# Minibinder variants against an Acetobacteraceae outer-membrane lipoprotein carrier protein

The binder covers a surface built mostly from β-strands on the outer-membrane lipoprotein carrier protein of Acetobacteraceae, where hydrophobic side chains lie among polar and charged ones. It is a 70-residue minibinder that makes contact mainly through helix 1, the loop after it, and helix 4.

Target sequence: MKRMPTWLALSLLVSGPGIAGATISAAAAQTPGDDVGTTFRGSASGDSDVRGADSLHPAALHPAPLRPADAGWVARIQDSLNATHAIKARFRQIAPDGSVTTGTAFLDRPGRMRFEYDKPSPLLLVANHDQIVYQDRELGQVTTIPLERTPLGLLLRPDLRLSGDVTVTAFSHEGNALRITLVRTAAPGEGSLTLVFDASPLALRAWVVRDAQGRETRIELSAISTPPALPDSLFALPQSGD

Starting binder sequence: MSRAAAVRRVLSRAYLFQFDGFRDFEELVLIEDEDEDEFLGPYEDPEDREALRVFRRFLRRQLERELRRQ

Predicted starting complex, target first:
């Protein structure tokens, strides 16, 4: 069982709420099993020592409550994401400075994604095996990031729930567009993922990643197709020197 | 292109797919090689330190390429 990476805990040496989260989960029951393989969390009643670290977190977060109709849409979005099969699409990536990069996207939820960037960009991105591997083909180098460290971890998570360890902080329905903003409940200041859907038929069209500094990167999909299957070889993780 | 613009261009690619609970991606790119071990020292897990070292090298080579294009 993989735990949260230790470097999140070190980031919280600036008095963030990560000590119990880095060593102990605040979640559920104490019996041995997948969710309790190492007893770092203490008892379910033992959250009091983590609460003392809350001084660096501003208490000004007041998201509007969801209306009943909006809760219905949130549930349908959750079901749609969990039922999503293979997608092939063109993408536009809009950086915080407005610059645009394009390519071909392959999505195979859960857990697998490929972004082939159009030339002259040398970049390739592949998500698989709980990792994202980012390759610069011109320099022959790769870097690897745990999938759950990224906003794409939310998008690609198996059995995604939009509650519990994920919090919906915003929802809007304007015309045929649905927008839902997600944060990790334990770390809402680390960034957010906004998913954009067409409402009818319900289909993912775009997403926006916002980091802790407020920088936004937007991915827009077009020419979307839903093949019955994608070859596993598309999601082979790139290696150095290739 | 100025150094600041090149740094921003490289960093915009790095933030696409990561929640950043630490604010030091810019610092990670900007520190000198001789300061890398001290910068990474607070990270307890050797695998995390190695992953960040590789990520830094990845970004700095991209930065070097951007600066050569002037």
């Amino acid at each position: 069982m993989k735990r949260m990476p230790t470097w999140l805990a070190l980031s919280l040496l600036v008095s963030g709420p990560g000590i119990a989260g880095a060593t102990i989960s605040a979640a559920a029951a104490q019996t041995p099993g997948d969710d309790v393989g190492t007893t770092f969390r203490g008892s379910a009643s033992g959250d009091s020592d983590v609460r003392g670290a809350d001084s660096l977190h501003p208490a000004a977060l007041h998201p509007a409550p969801l209306r009943p109709a909006d809760a219905g849409w949130v549930a349908r979005i959750q079901d749609s994401l969990n039922a999503t099969h293979a997608i092939k699409a063109r993408f536009r990536q809009i950086a915080p400075d407005g610059s645009v990069t394009t390519g071909t996207a392959f999505l195979d939820r859960p857990g697998r994604m490929r972004f082939e960037y159009d030339k002259p960009s040398p970049l390739l991105l592949v998500a698989n095996h709980d990792q994202i591997v980012y390759q610069d083909r011109e320099l022959g180098q790769v870097t690897t990031i745990p999938l759950e460290r990224t906003p794409l971890g939310l998008l690609l998570r198996p059995d995604l729930r939009l509650s519990g360890d994920v919090t919906v902080t915003a929802f809007s329905h304007e015309g045929n567009a649905l927008r839902i903003t997600l944060v990790r409940t334990a770390a809402p200041g680390e960034g957010s993922l906004t998913l954009v859907f067409d409402a009818s038929p319900l289909a993912l069209r775009a997403w926006v990643v916002r980091d802790a500094q407020g920088r936004e990167t937007r991915i827009e999909l077009s020419a979307i197709s839903t093949p019955p299957a994608l070859p596993d070889s598309l999601f082979a993780l790139p290696q150095s020197g290739d | 292109m100025s150094r600041a613009a090149a740094v921003r261009r490289v960093l915009s690619r790095a933030y696409l797919f990561q929640f950043d609970g630490f604010r030091d991606f810019e610092e990670l790119v900007l520190i000198e090689d001789e300061d890398e071990d001290e910068f990474l020292g607070p990270y307890e897990d050797p695998e995390d330190r190695e992953a960040l070292r590789v990520f830094r090298r990845f970004l700095r080579r991209q930065l070097e390429r951007e600066l050569r294009r002037q």

Nothing here is measured: all structures and binding outcomes are computational predictions. Each design makes one swap in the binder and is compared with the best design so far, initially the starting sequence.

1. F58->S replaces a helix 4 ring that rests against target Y134, Q135, D136, Q141, V142 and T143. Due to this swap, the predicted interaction is severely undermined. The model cannot place the variant reliably, probably because serine is too small and polar to cover this stretch of two strands.

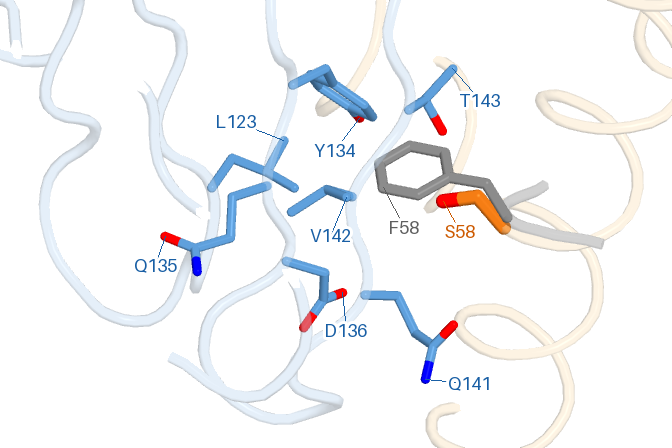
F58->S near target Y134, D136 and T143, with the old side chain gray, the new one orange and target residues blue. Only one of the repeated predictions is pictured each time, with dashes for its possible hydrogen bonds; the text follows the consensus of the predictions, so the two can differ.

2. Q18->F changes a loop glutamine that only grazes target W7, R149, T150, P151 and D211. The predicted verdict on this variant is an impaired binder. No dependable binding geometry emerges, and the glutamine's faint contacts do little to explain why.

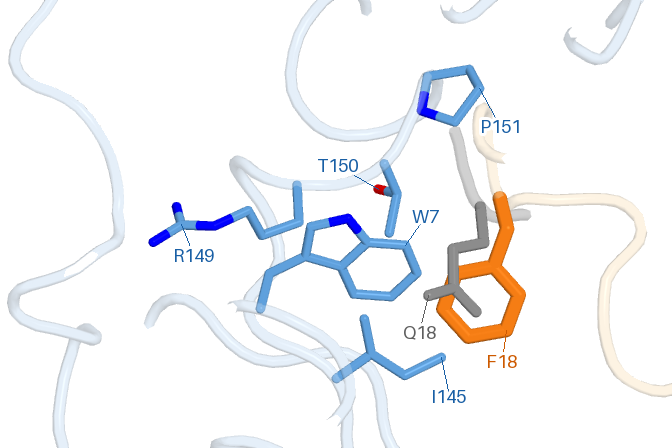
Q18->F beside target W7, R149, T150 and P151.

3. F58->H puts a smaller, more polar ring where phenylalanine spans the target strands carrying Y134 and T143. The swap is a large loss for predicted binding. The binder's placement becomes uncertain, which suggests that a flat ring is not enough and that hydrophobicity matters here.

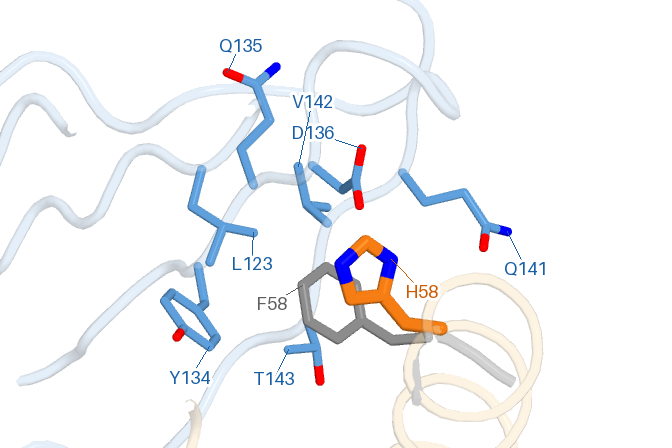
F58->H laid onto the earlier design's pose, near target Y134, Q141 and T143.

4. Y15->R replaces a loop tyrosine that lies against target R215 and hydrogen-bonds to it. The variant's modelled binding underperforms the best design so far. There is no reliable pose to inspect, but a long, positive side chain may be hard to fit beside the target's own arginine.

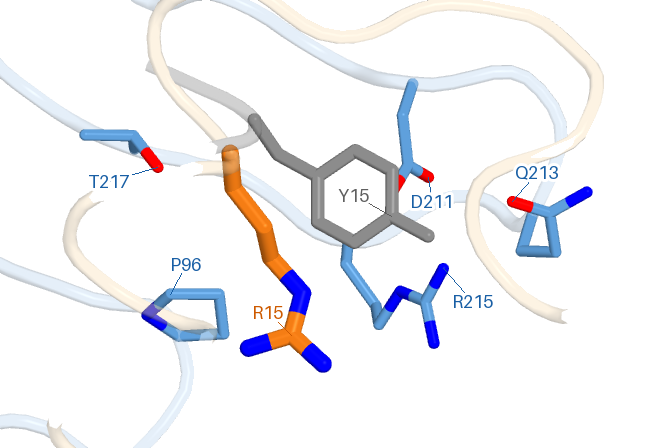
Y15->R among target P96, D211, R215 and T217.

5. Y15->S trades the same tyrosine, with its packing and hydrogen bond to target R215, for a short side chain bearing a hydroxyl. Due to this swap, the predicted interaction is greatly reinforced, and this becomes the best design so far. In a shifted pose, S15 hydrogen-bonds to target Q93 and T217 and sits against A95 and T217. Binder S12, R13 and Q18 gain hydrogen bonds to target D97, Q93 and T150 respectively, while binder R13 and F17 lose some packing. The small serine probably lets the loop settle closer to the strands.

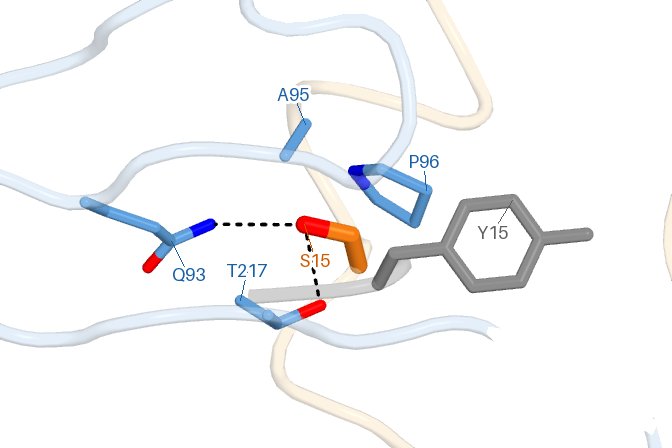
Y15->S with the old binder laid onto the new pose, near target Q93, A95 and T217.

6. F19->E, made with S15 in place, changes a loop phenylalanine that leans on target I145 and R149. The computed verdict is a badly impaired binder. The variant has no well-defined position on the target. Glutamate could in principle pair with the arginine, but nonpolar contact with the isoleucine seems to matter more.

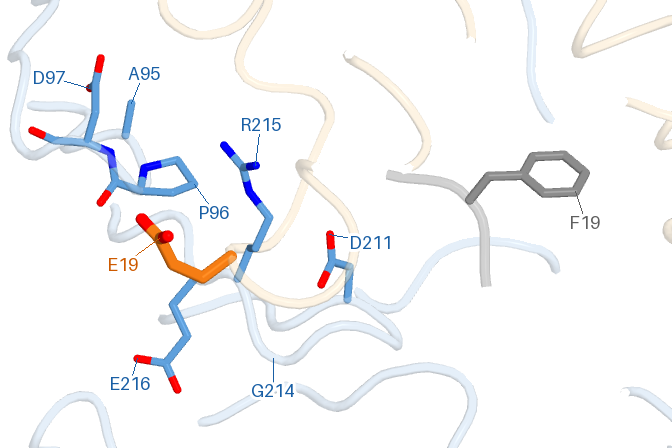
F19->E laid onto the earlier design's pose, with target P96, D97, D211 and R215 drawn.

7. A14->F enlarges a helix 1 alanine that touches target Y134. The swap is predicted to be binding-neutral and is not kept. The ring reaches target L123 as well as Y134, but the pose shifts, costing hydrogen bonds to target Q93 and the contact of binder F58 with Y134. The gains and losses plausibly cancel.

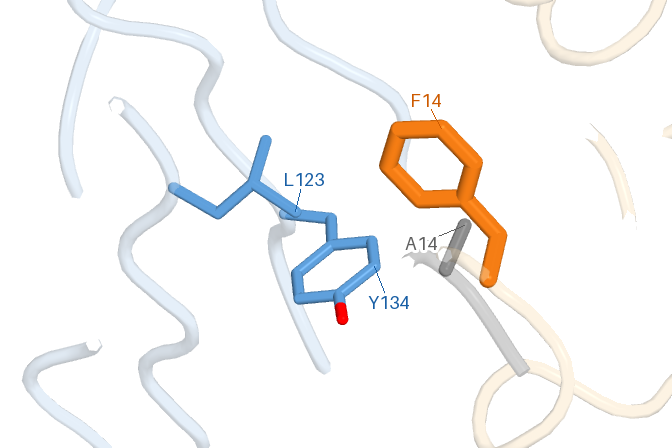
A14->F next to target L123 and Y134.

8. Q18->F is now made in the S15 design, where the glutamine lies against target V209 and D211. Its side chain hydrogen-bonds to the D211 backbone, and its own backbone to target T150. The variant's predicted binding falls far below the best design so far. The phenylalanine only brushes target P151 and D211, and the shifted binder loses hydrogen bonds to target Q93 and T217. Glutamine's amide appears to secure the loop in a way the ring cannot.

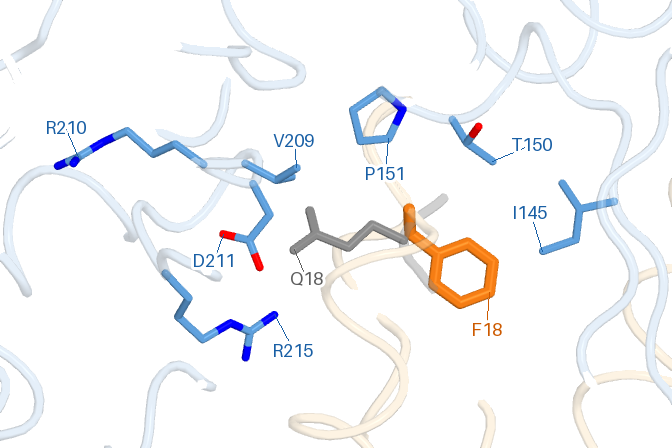
Q18->F among target T150, P151, V209 and D211.

9. A14->E puts an acidic side chain where the alanine meets target Y134. Due to this swap, the modelled interaction is heavily undermined, and no trustworthy pose remains. Since phenylalanine is tolerated here, the likely problem is charge rather than size: a carboxylate is costly to bury beside target L123 and Y134.

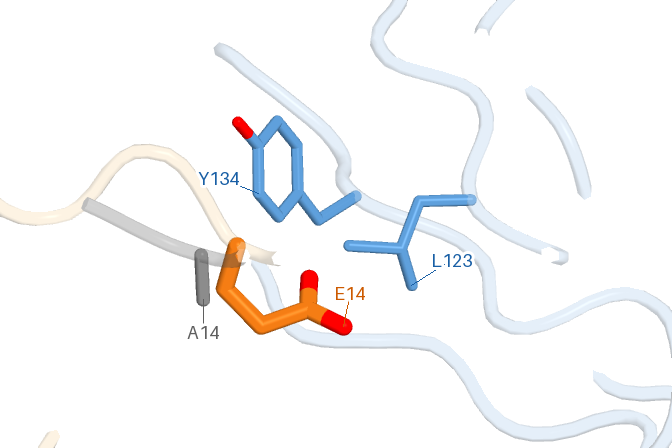
A14->E laid onto the earlier design's pose, beside target L123 and Y134.

10. F55->L replaces a helix 4 ring that rests on target T143. The predicted verdict is an impaired binder. Leucine keeps that contact and adds a backbone hydrogen bond to T143, but the pose moves, and binder R13 and Q18 lose their backbone hydrogen bonds to target Q93 and T150. The ring may help set how the whole binder sits.

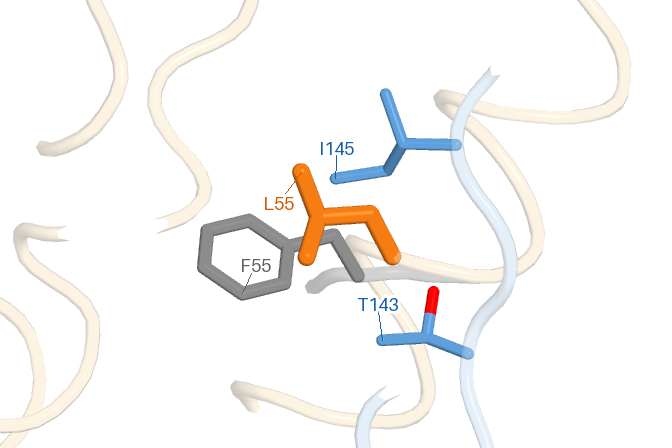
F55->L near target T143 and I145.

11. S12->K changes a helix 1 serine that hydrogen-bonds to target D97 and S99. The swap is a large loss for computed binding, and the model finds no convincing placement. Although the aspartate offers an opposite charge, lysine is probably too long for a spot where a hydroxyl bonds at close range.

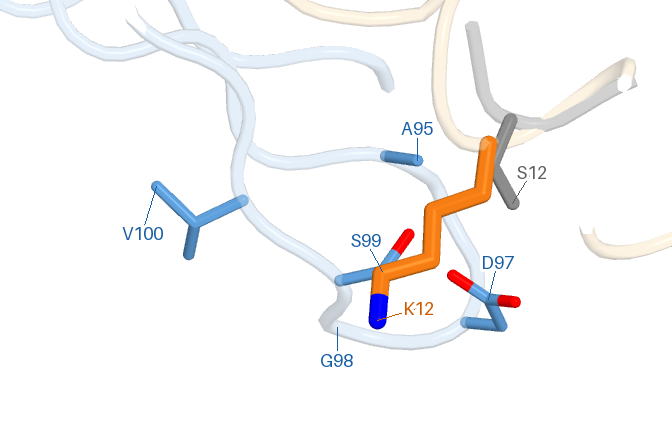
S12->K laid onto the earlier design's pose, near target A95, D97 and S99.

12. F58->L replaces the ring that now covers target L123 as well as Y134 to D136 and Q141 to T143. The variant's predicted binding underperforms the best design so far by a wide margin, with no settled pose. Taken with serine and histidine, this suggests that the patch needs a side chain both broad and hydrophobic.

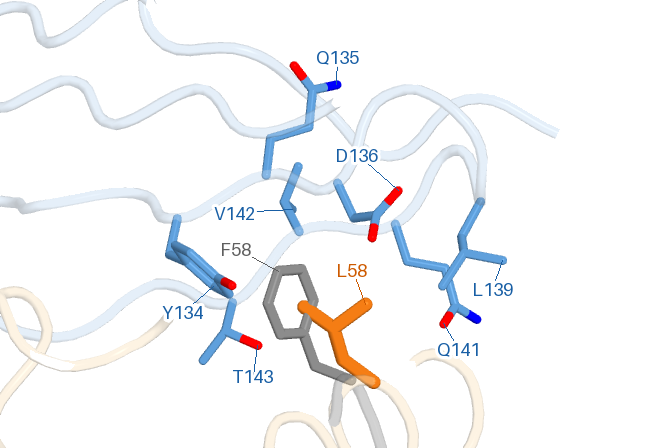
F58->L beside target Y134, D136, Q141 and T143.

13. D20->N removes the charge from a loop aspartate that forms a salt bridge with target R184, hydrogen-bonds to R149 and T150, and touches E190. The predicted interaction is essentially undisturbed by this swap, and D20 stays. Asparagine loses the salt bridge but keeps the packing and the backbone pairing with target R149, and its side chain bonds to the backbones of target E148 and R149. These bonds, and perhaps less repulsion from target E190, may compensate.

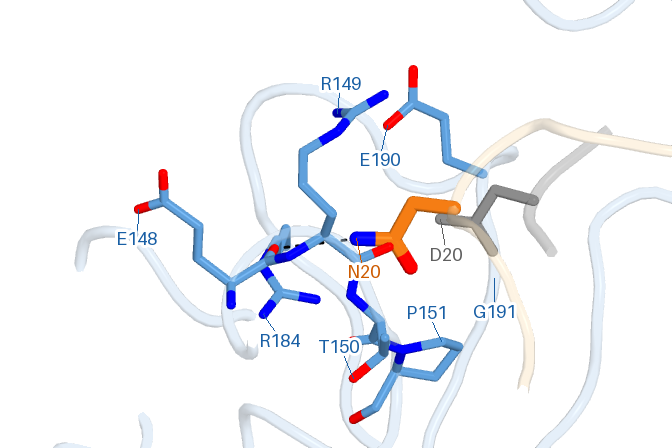
D20->N among target E148, R149, T150, R184 and E190.

14. F25->Y adds a hydroxyl to a helix 2 ring that has no consistent contact with the target. The predicted verdict is an improved binder, and Y25 is carried forward with S15. The tyrosine only skims target D211 and R215. As the pose shifts, binder D45 gains a salt bridge with target R149, and binder S15 loses its hydrogen bond to target Q93. The hydroxyl may suit its charged neighbours, but contact is so light that the benefit could be indirect.

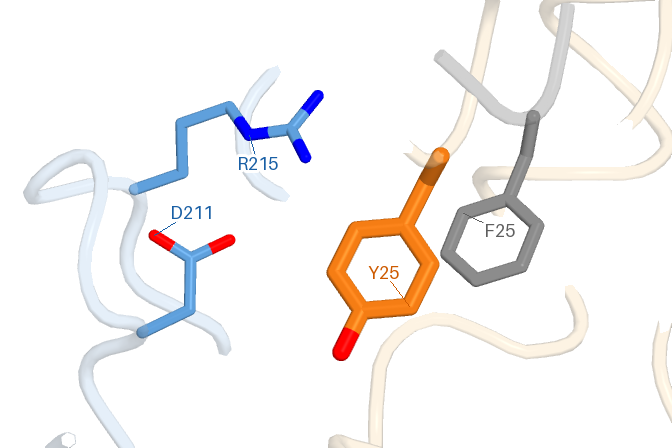
F25->Y near target D211 and R215.

15. E26->G removes the next side chain along helix 2, which makes no lasting target contact. The swap is a loss for predicted binding. Glycine makes no steady contact either, but the pose changes, separating binder L16 from target V209 and binder D45 from target R149. Glycine tends to destabilize helices, so it may loosen the support behind the binding loop.

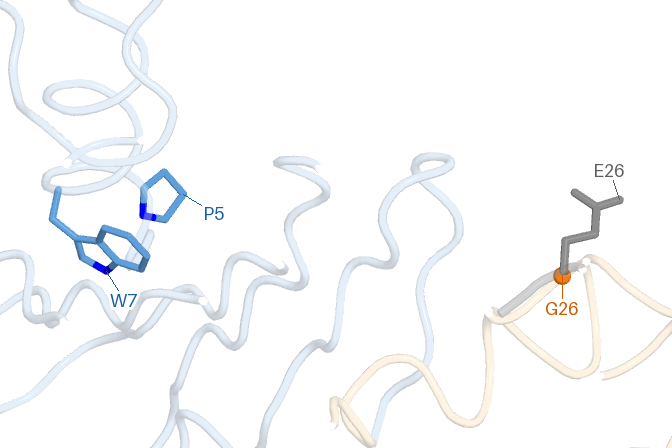
E26->G with target P5 and W7 drawn.

16. F55->W enlarges the helix 4 ring lying on target T143. The variant's computed binding underperforms the best design so far. In a shifted pose, tryptophan touches target Y134 as well as T143, and binder D24 meets target W7. These added contacts do not explain the decline, though the leucine result also points to phenylalanine as the better fit.

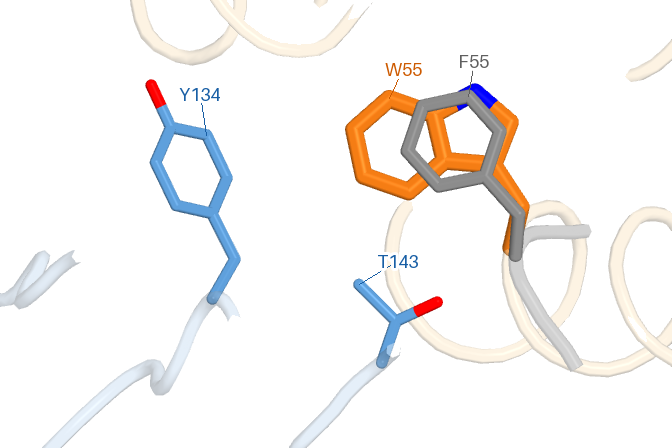
F55->W beside target Y134 and T143.

17. D48->H replaces a helix 4 aspartate that forms a salt bridge with target R149. The swap leaves the predicted interaction largely undisturbed and is not kept. The pose adjusts, and histidine hydrogen-bonds to the same arginine and lies against it, which probably makes up for the lost charge pair.

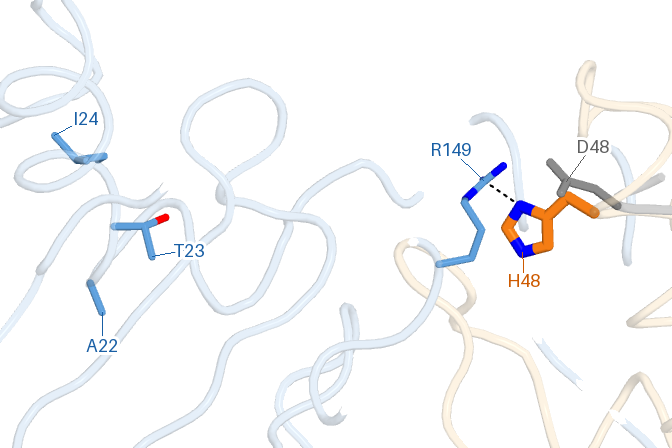
D48->H with target A22, T23, I24 and R149 drawn.

The best design overall is design 14, which carries Y15->S and F25->Y. It has a confidently modelled interface and is predicted to bind far better than the start.

Final binder sequence: MSRAAAVRRVLSRASLFQFDGFRDYEELVLIEDEDEDEFLGPYEDPEDREALRVFRRFLRRQLERELRRQ

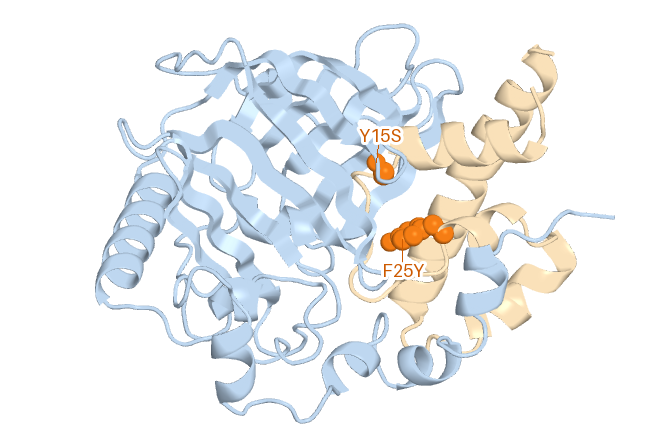
The whole final complex, with the target pale blue, the binder pale orange and the changed side chains, S15 and Y25, as orange spheres.

Against this target, the predictions favor a closely fitted loop after helix 1, with small polar residues leading into it. Binder S12 hydrogen-bonds to target D97 and S99, S15 to target T217, and the Q18 amide to the target D211 backbone. Hydrophobic residues supply the loop's packing. F19 rests on target I145, L16 sits among target F115, L125, L152, V209 and I219, and F17 covers target I132, Y134 and T143 to I145, although no swap tests L16 or F17.

On helix 4, the predictions strongly favor phenylalanine at 58, across the target strands carrying Y134 and T143, and prefer it to leucine or tryptophan at 55. On helix 2, they prefer tyrosine to phenylalanine at 25. Binder D20 and D48 can trade their salt bridges for other polar contacts with little predicted effect, while the bridges from binder D45 to target R149, and from binder R65 and R69 to the target's acidic patch at D136 and E138, are not tested directly.

The changes the predictions disfavor are a long, positive side chain at binder position 12 or 15, a negative charge at 14 or 19, phenylalanine at 18, glycine at 26, and a smaller or more polar side chain at 58.